The target is a WXG100 family type VII secretion target from Lachnospiraceae.

Target sequence: MEKKISDLDYSEIAAAINGYLNSEASIKQYVLSDLGSEVETIRKNWKGDASDKYIGKLESVYNDISNTCTALENLGVGMSREASNIYQNQ

Starting minibinder: DDDDDDEEEVKKAFIRIIIRYVIFKPEKEDLVENMKKFLKLSEDSKEELGIDDDDFEEIKKAIKKIMKKLDDIEKDADDKIEDFEDYFD

Backbone model:
């Protein structure tokens, strides 16, 4: 059975992928980038066990968001490539 | 000079961190909405995309895991904001 994607289906799939990749880029730019910088500000200006514990929790959140963004990028790139290949080869 | 912790700089950094988590919430909502839209369109188009049932179930599972992780991150951030406010009221 031949694989076909209509112009409407391709456009909507591309828009959905672009939509969540844009949100992911905003998270990387406005959340992760600034969060890392502010964690270093705390590390430099606040010493002690309470600071160490708080920094550890912030780093855990940072890593979870970063890993989630990577997973989304891999999924979006893969689906975008497959959709584009089918659309252009039909 | 450099002898004491700089409480004012830490407080400013914490306020900026809170702002980042405040930004995260609407960005997470947009992300989840677009992930649901992507999942629905992929399901409607899976035969055209050449995605068999096993592959689609893996994609669906990955998307649901990511959505759950984003919810967990939001709850964790809220808890940490409350913890930190106890130190700088």
């Amino acid at each position: 059975m031949e694989k076909k994607i209509s112009d409407l289906d391709y456009s909507e799939i591309a828009a959905a992928i672009n939509g969540y990749l844009n949100s992911e880029a905003s998270i990387k730019q406005y959340v992760l980038s600034d969060l890392g910088s502010e964690v270093e500000t705390i590390r430099k200006n606040w010493k002690g066990d309470a600071s160490d514990k708080y920094i550890g929790k912030l780093e855990s959140v940072y890593n979870d968001i970063s890993n989630t963004c990577t997973a989304l990028e891999n999924l979006g790139v893969g689906m975008s490539r497959e959709a584009s290949n089918i659309y252009q080869n039909q | 000079d450099d002898d004491d912790d700089d409480e004012e700089e830490v407080k400013k950094a914490f306020i900026r961190i809170i702002i980042r988590y405040v930004i995260f919430k609407p960005e997470k909502e947009d992300l989840v909405e677009n992930m649901k839209k992507f999942l629905k369109l992929s399901e409607d188009s899976k035969e055209e995309l050449g995605i068999d049932d096993d592959d689609f179930e893996e994609i669906k599972k990955a998307i649901k895991k990511i959505m759950k992780k984003l919810d967990d991150i939001e709850k964790d951030a809220d808890d940490k904001i409350e913890d930190f406010e106890d130190y700088f009221d």

All structures and binding outcomes here come from structure prediction, and none is measured.

## Trial 1: positions 38 and 88

Binder F38 packs against target I17, Y20, L75 and M79, while binder F88 has no steady contact. What happens with F to T at position 38 and F to Y at position 88?

Prediction: The pair underperforms in silico, with no reliable placement on the target. Small, polar threonine probably cannot fill the ring's hydrophobic site, though neither swap is tested alone.

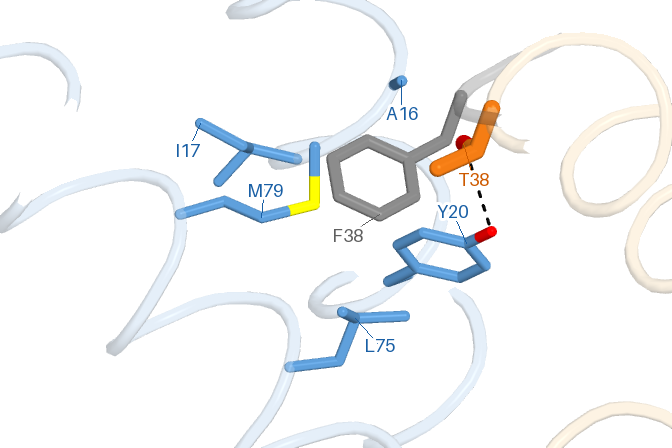
F to T at position 38 (old side chain gray, new orange), with target I17, Y20, L75 and M79 in blue. In every panel, a dashed line is a polar contact in that particular model; only those that persist from model to model count as bonds in the text.

## Trial 2: positions 20 and 34

Binder R20 touches target V31, hydrogen-bonds to the Y30 backbone and salt-bridges to D34. Binder N34 meets target G19 and Y20. How do R to H at position 20 and N to M at position 34 fare?

Prediction: This is a poorer predicted binder, its pose uncertain. Histidine lacks arginine's reach and dependable charge, but either swap could be responsible.

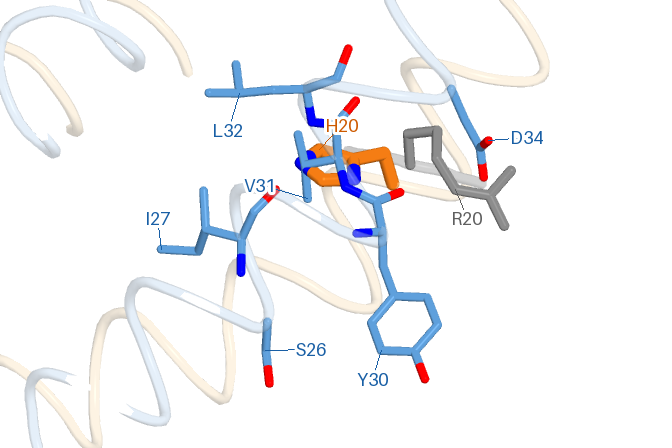
R to H at position 20, overlaid on the earlier pose near target Y30, V31 and D34.

## Trial 3: position 24

Binder F24 lies against target I27 and I65. What does F to W at position 24 do?

Prediction: It underperforms in silico, and no convincing complex forms. The larger ring may not fit against these isoleucines.

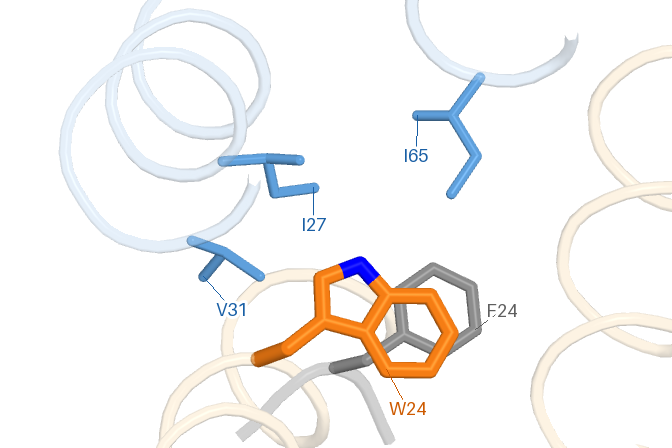
F to W at position 24, with target I27, V31 and I65.

## Trial 4: position 31

Binder L31 contacts target Y20, S23 and L72. What follows from L to E at position 31?

Prediction: The variant is a poorer predicted binder and lacks a dependable pose. Burying a charge on this largely nonpolar patch is probably costly.

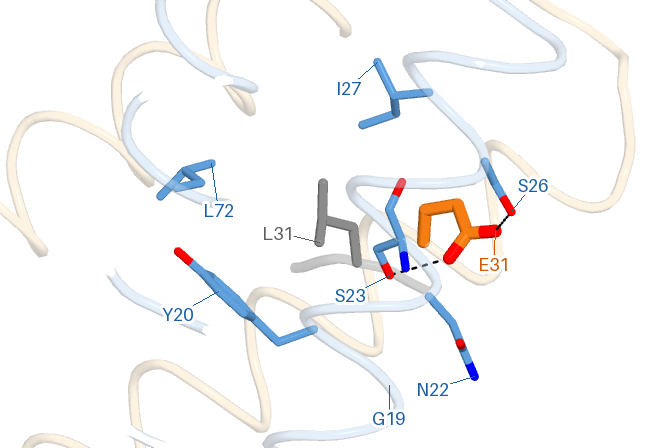
L to E at position 31, with target Y20, S23 and L72.

## Trial 5: position 77

Binder A77 makes no lasting target contact. How does A to I at position 77 compare?

Prediction: It outperforms the start in silico and becomes the working design. I77 reaches target V61, plausibly extending the hydrophobic interface. Binder L31 gains target I27, while binder R20 trades its Y30 hydrogen bond and D34 packing for contact with target L35.

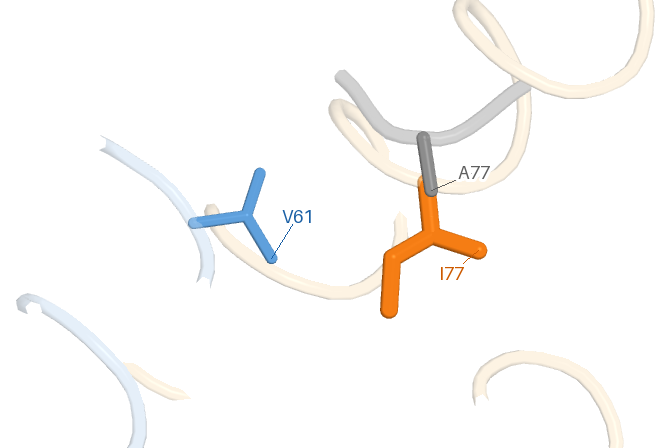
A to I at position 77, with target V61.

## Trial 6: positions 10 and 73

Binder V10 rests on target N45 and W46, and binder I73 on target D64 and I65. What about V to T at position 10 with I to G at position 73?

Prediction: The pair badly underperforms the working design in silico, leaving the pose unresolved. Both swaps reduce nonpolar surface, and glycine may also loosen the second helix.

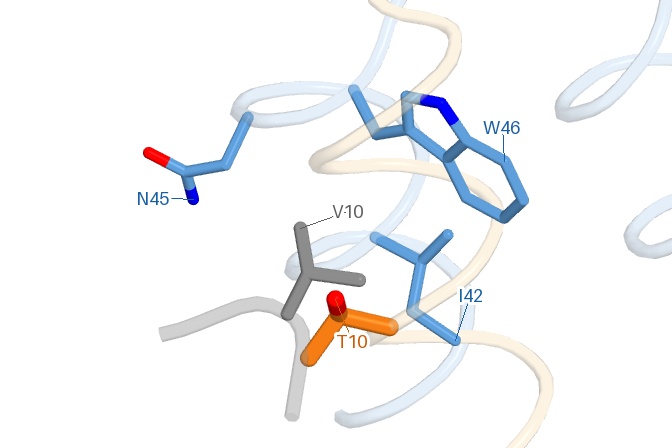
V to T at position 10, overlaid on the earlier pose near target I42, N45 and W46.

## Trial 7: positions 16 and 69

Binder R16 and K69 form salt bridges with target E38 and D64, respectively. What comes of R to K at position 16 and K to N at position 69?

Prediction: The result is a poorer predicted binder. K16 still touches target E38, and N69 only grazes target T68. Both salt bridges disappear, which likely contributes.

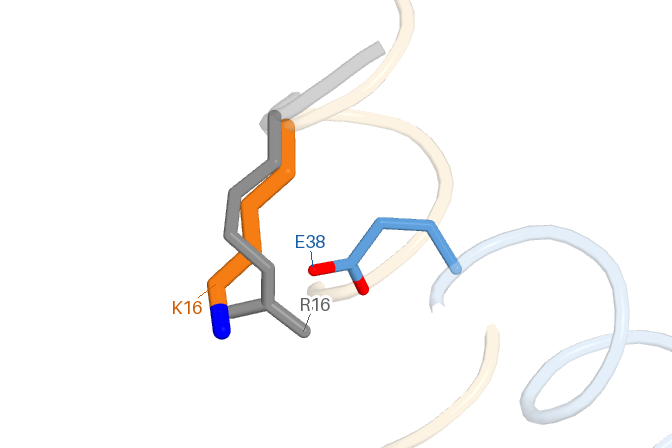
R to K at position 16, with target E38.

## Trial 8: positions 14 and 17

Binder F14 packs against target I42, W46, Y54 and L58, and binder I17 against target L35, E38 and L58. How do F to M at position 14 and I to K at position 17 perform?

Prediction: They underperform by a wide margin in silico, with no trustworthy pose. Despite nearby target E38, lysine probably suits this greasy surface poorly, and losing the ring may also matter.

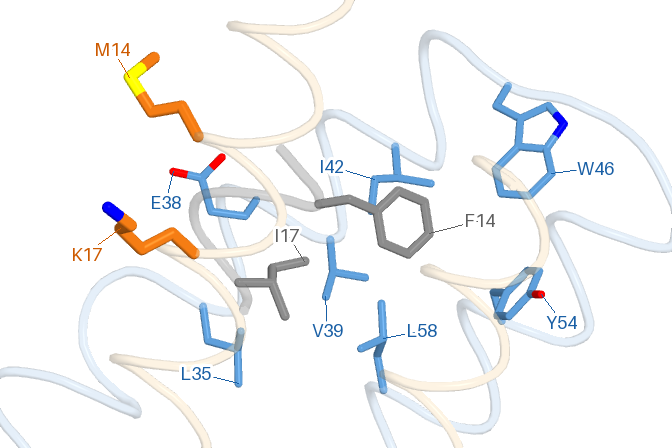
F to M at position 14 and I to K at position 17, overlaid on the earlier pose near target L35, W46, Y54 and L58.

## Trial 9: position 20

In the working design, binder R20 lies on target V31 and L35. What does R to I at position 20 bring?

Prediction: It gives a poorer predicted binder. I20 keeps both contacts and adds target D34, so packing does not explain the drop. Arginine's charge may be useful near target D34 and E38.

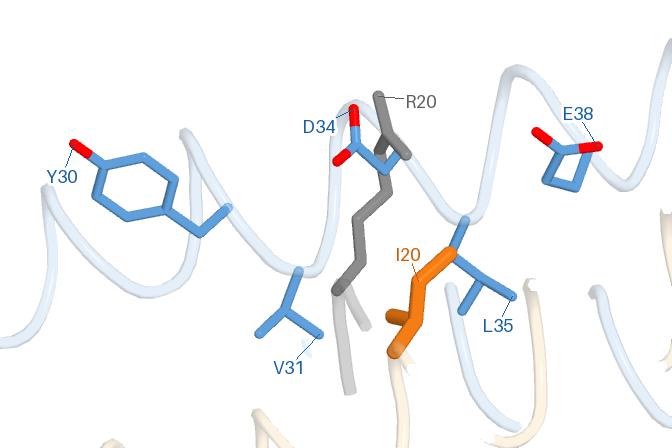
R to I at position 20, with target V31, D34, L35 and E38.

## Trial 10: positions 31 and 45

Binder L31 now touches target Y20, S23, I27 and L72, while binder S45 brushes target D9 and I13. What happens with L to F at position 31 and S to G at position 45?

Prediction: This much poorer predicted binder has no clear placement. The ring may crowd leucine's site, or glycine may weaken the first helix.

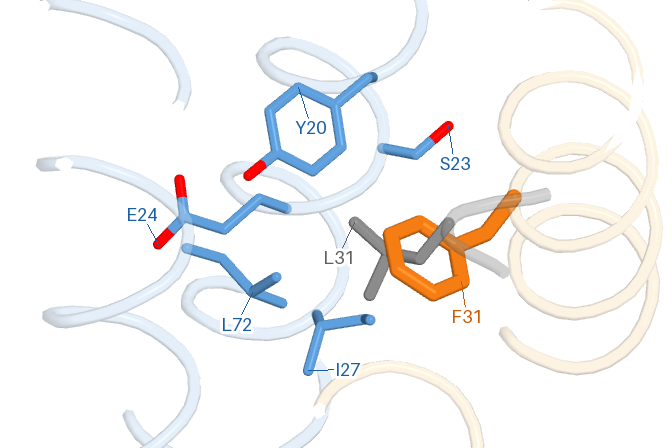
L to F at position 31, with target Y20, S23, I27 and L72.

## Trial 11: positions 20 and 37

Binder R20 contacts target V31 and L35, and binder K37 skims target A16. What if R to I at position 20 comes with K to I at position 37?

Prediction: The pair performs about the same in silico, and the working design stays. I20 packs as in trial 9, and I37 hardly meets target A16. The second swap seems to offset the first, for reasons the contacts do not reveal.

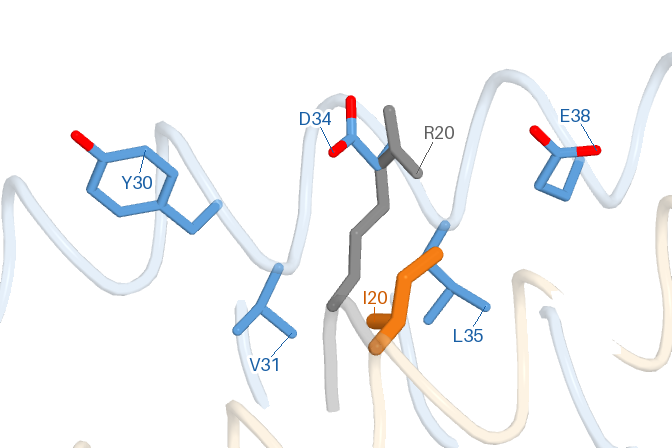
R to I at position 20, with target V31, D34 and L35.

## Trial 12: position 59

Binder I59 leans on target M79. What is the effect of I to A at position 59?

Prediction: The variant underperforms sharply in silico and finds no settled pose. Alanine probably leaves a gap in the hydrophobic packing.

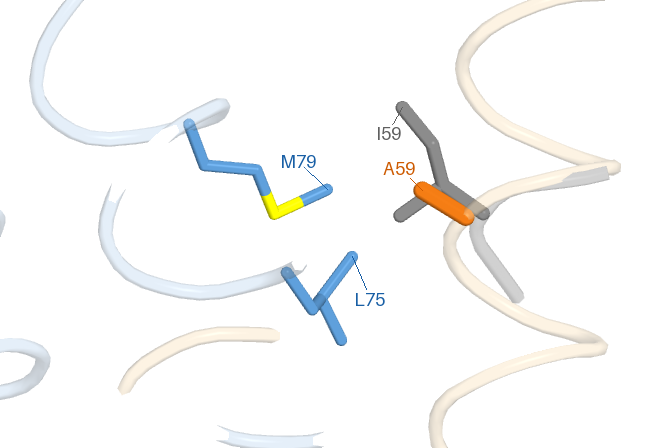
I to A at position 59, with target L75 and M79.

## Trial 13: positions 27 and 54

Binder E27 touches target I27, whereas binder D54 has no regular partner. How do E to Q at position 27 and D to E at position 54 fare?

Prediction: Together they make a better predicted binder, the new working design. Contacts stay the same and leave the gain unexplained. Neutral glutamine may sit more comfortably on isoleucine, or glutamate may favor the helix.

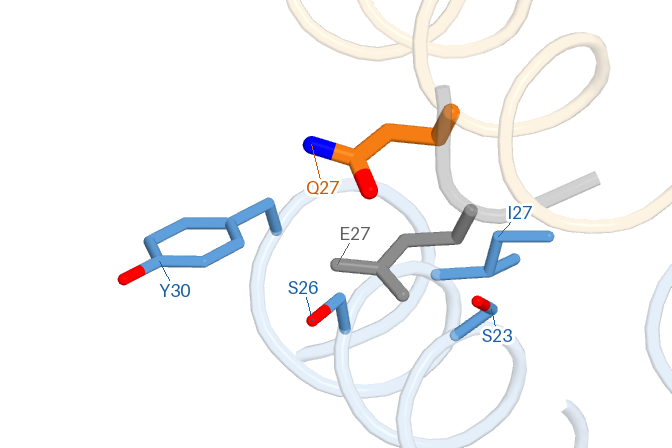
E to Q at position 27, with target S26, I27 and Y30.

## Trial 14: positions 45 and 69

Binder S45 grazes target I13, and binder K69 pairs with target D64. What follows from S to W at position 45 and K to N at position 69?

Prediction: The combination heavily underperforms in silico. W45 reaches target L8, but the D64 salt bridge goes, as does binder L31's contact with target I27. The swap shared with trial 7 casts suspicion on N69 without isolating it.

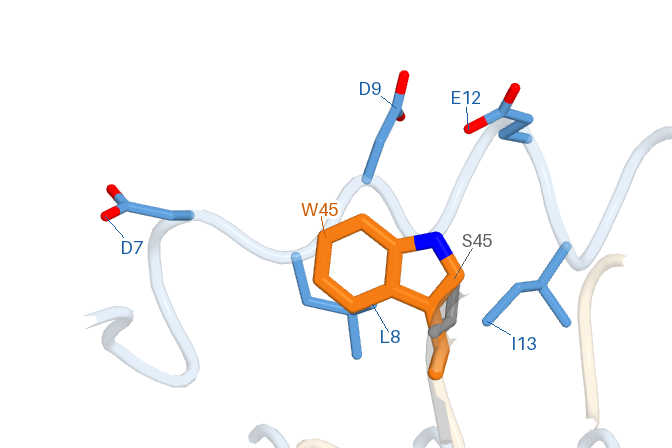
S to W at position 45, with target L8 and I13.

## Trial 15: position 13

Binder A13 sits against target T41 and I42. What does A to F at position 13 do?

Prediction: It yields a far poorer predicted binder with no credible pose. The helices probably pack too closely here to admit a ring.

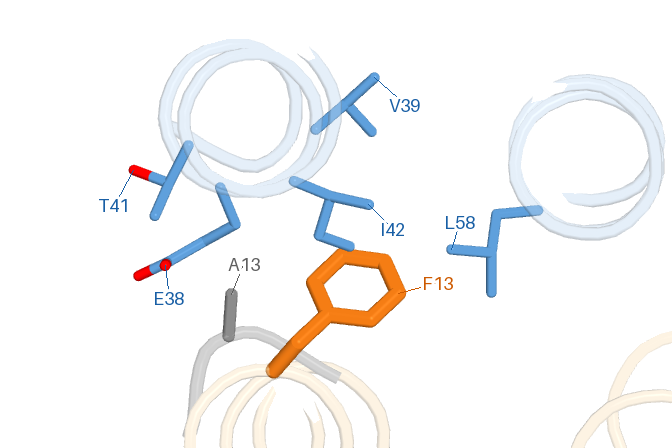
A to F at position 13, overlaid on the earlier pose near target E38, T41 and I42.

## Trial 16: position 6

Binder D6 only brushes target N45. How does D to N at position 6 compare?

Prediction: It underperforms greatly in silico. N6 makes the same faint contact, while binder I17 gains target V39 and binder L41 loses target I13. These small shifts do not account for the drop.

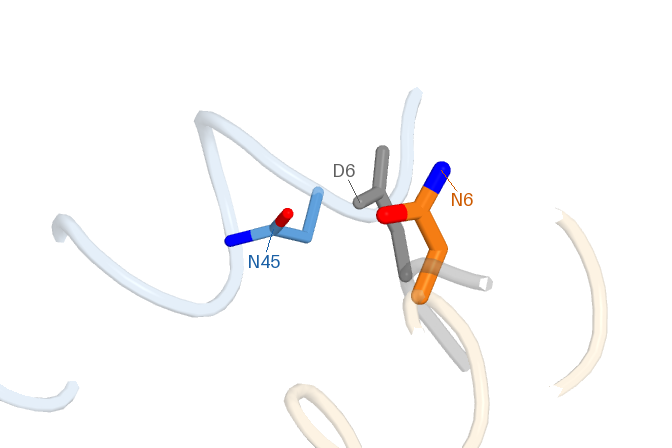
D to N at position 6, with target N45.

## Trial 17: positions 51 and 70

Binder I51, in the loop, contacts target M79, and binder L70 contacts target T68. What about I to E at position 51 with L to K at position 70?

Prediction: A much poorer predicted binder results, its placement unclear. Both swaps put charge where nonpolar side chains pack, and either could disrupt the fit.

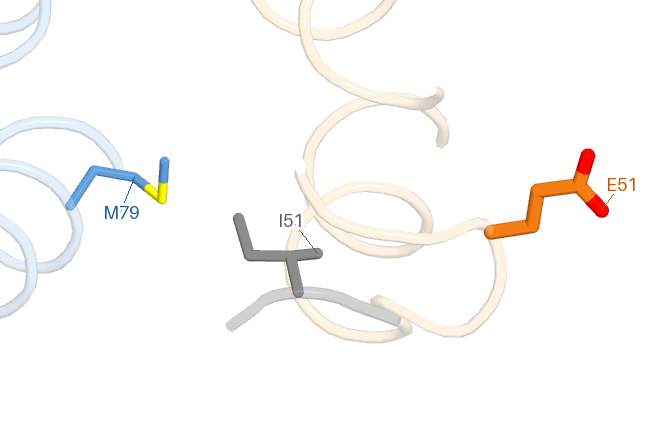
I to E at position 51, overlaid on the earlier pose near target M79.

## Trial 18: position 49

Binder L49 packs against target I13 and A83. What comes of L to I at position 49?

Prediction: The swap underperforms severely in silico. I49 retains only target I13, binder I51 loses target M79, and binder F88 loses target W46. Branching next to the backbone may distort this end of the helix.

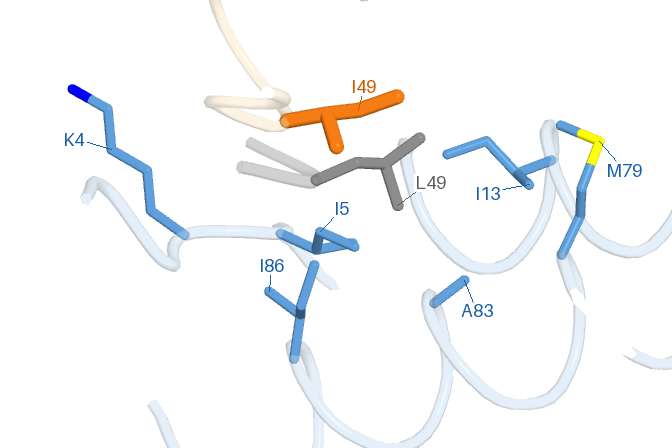
L to I at position 49, with target I13, M79 and A83.

## Trial 19: positions 46 and 49

Binder K46 has no steady contact, and binder L49 meets target I13 and A83. How do K to L at position 46 and L to K at position 49 perform?

Prediction: The pair outperforms the working design in silico and replaces it. L46 packs on target I86, and K49 hydrogen-bonds to that residue's backbone. Contacts elsewhere shift, with both gains and losses. Leucine may take over the nonpolar role while flexible lysine adds a polar link, though neither swap is isolated.

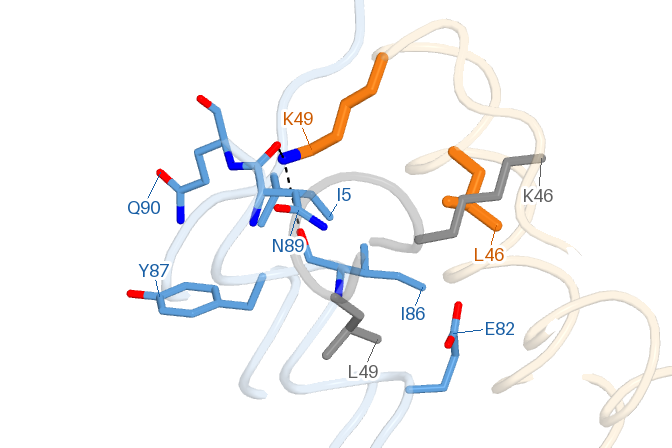
K to L at position 46 and L to K at position 49 near target I86, with the old binder overlaid on the new pose.

## What the target wants

The best design carries the swaps from trials 5, 13 and 19. It is a far better predicted binder than the start, with a confidently modelled interface.

Final sequence: DDDDDDEEEVKKAFIRIIIRYVIFKPQKEDLVENMKKFLKLSEDSLEEKGIDDEDFEEIKKAIKKIMKKLDDIEKDIDDKIEDFEDYFD

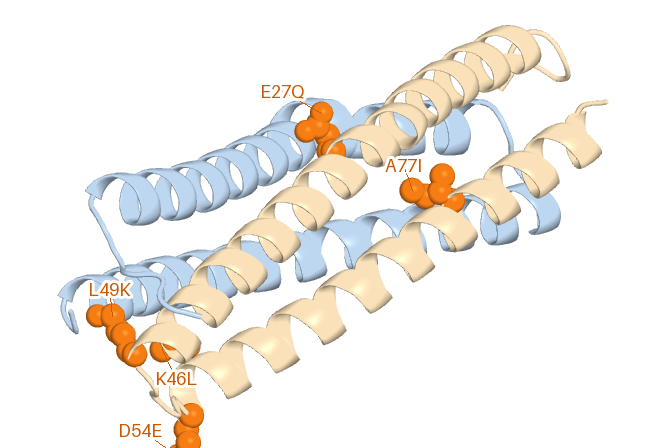
The final complex, with the target pale blue, the binder pale orange and changed side chains as orange spheres.

The predictions favor a long, closely fitted hydrophobic face. Single swaps support binder F24 against target I27 and I65, L31 against target Y20 and L72, I59 against target M79, and I77 against target V61. They also favor a small residue at binder position 13, aspartate at 6 and arginine at 20.

Paired swaps, less conclusively, favor nonpolar binder V10, F14, I17, F38, I51, L70 and I73, with R16 and K69 facing target E38 and D64. Binder Q27 with E54, and L46 with K49 beside target I86, are supported only as pairs.

The predictions argue against burying charge, enlarging snug side chains, trimming hydrophobic anchors, and placing isoleucine at binder position 49.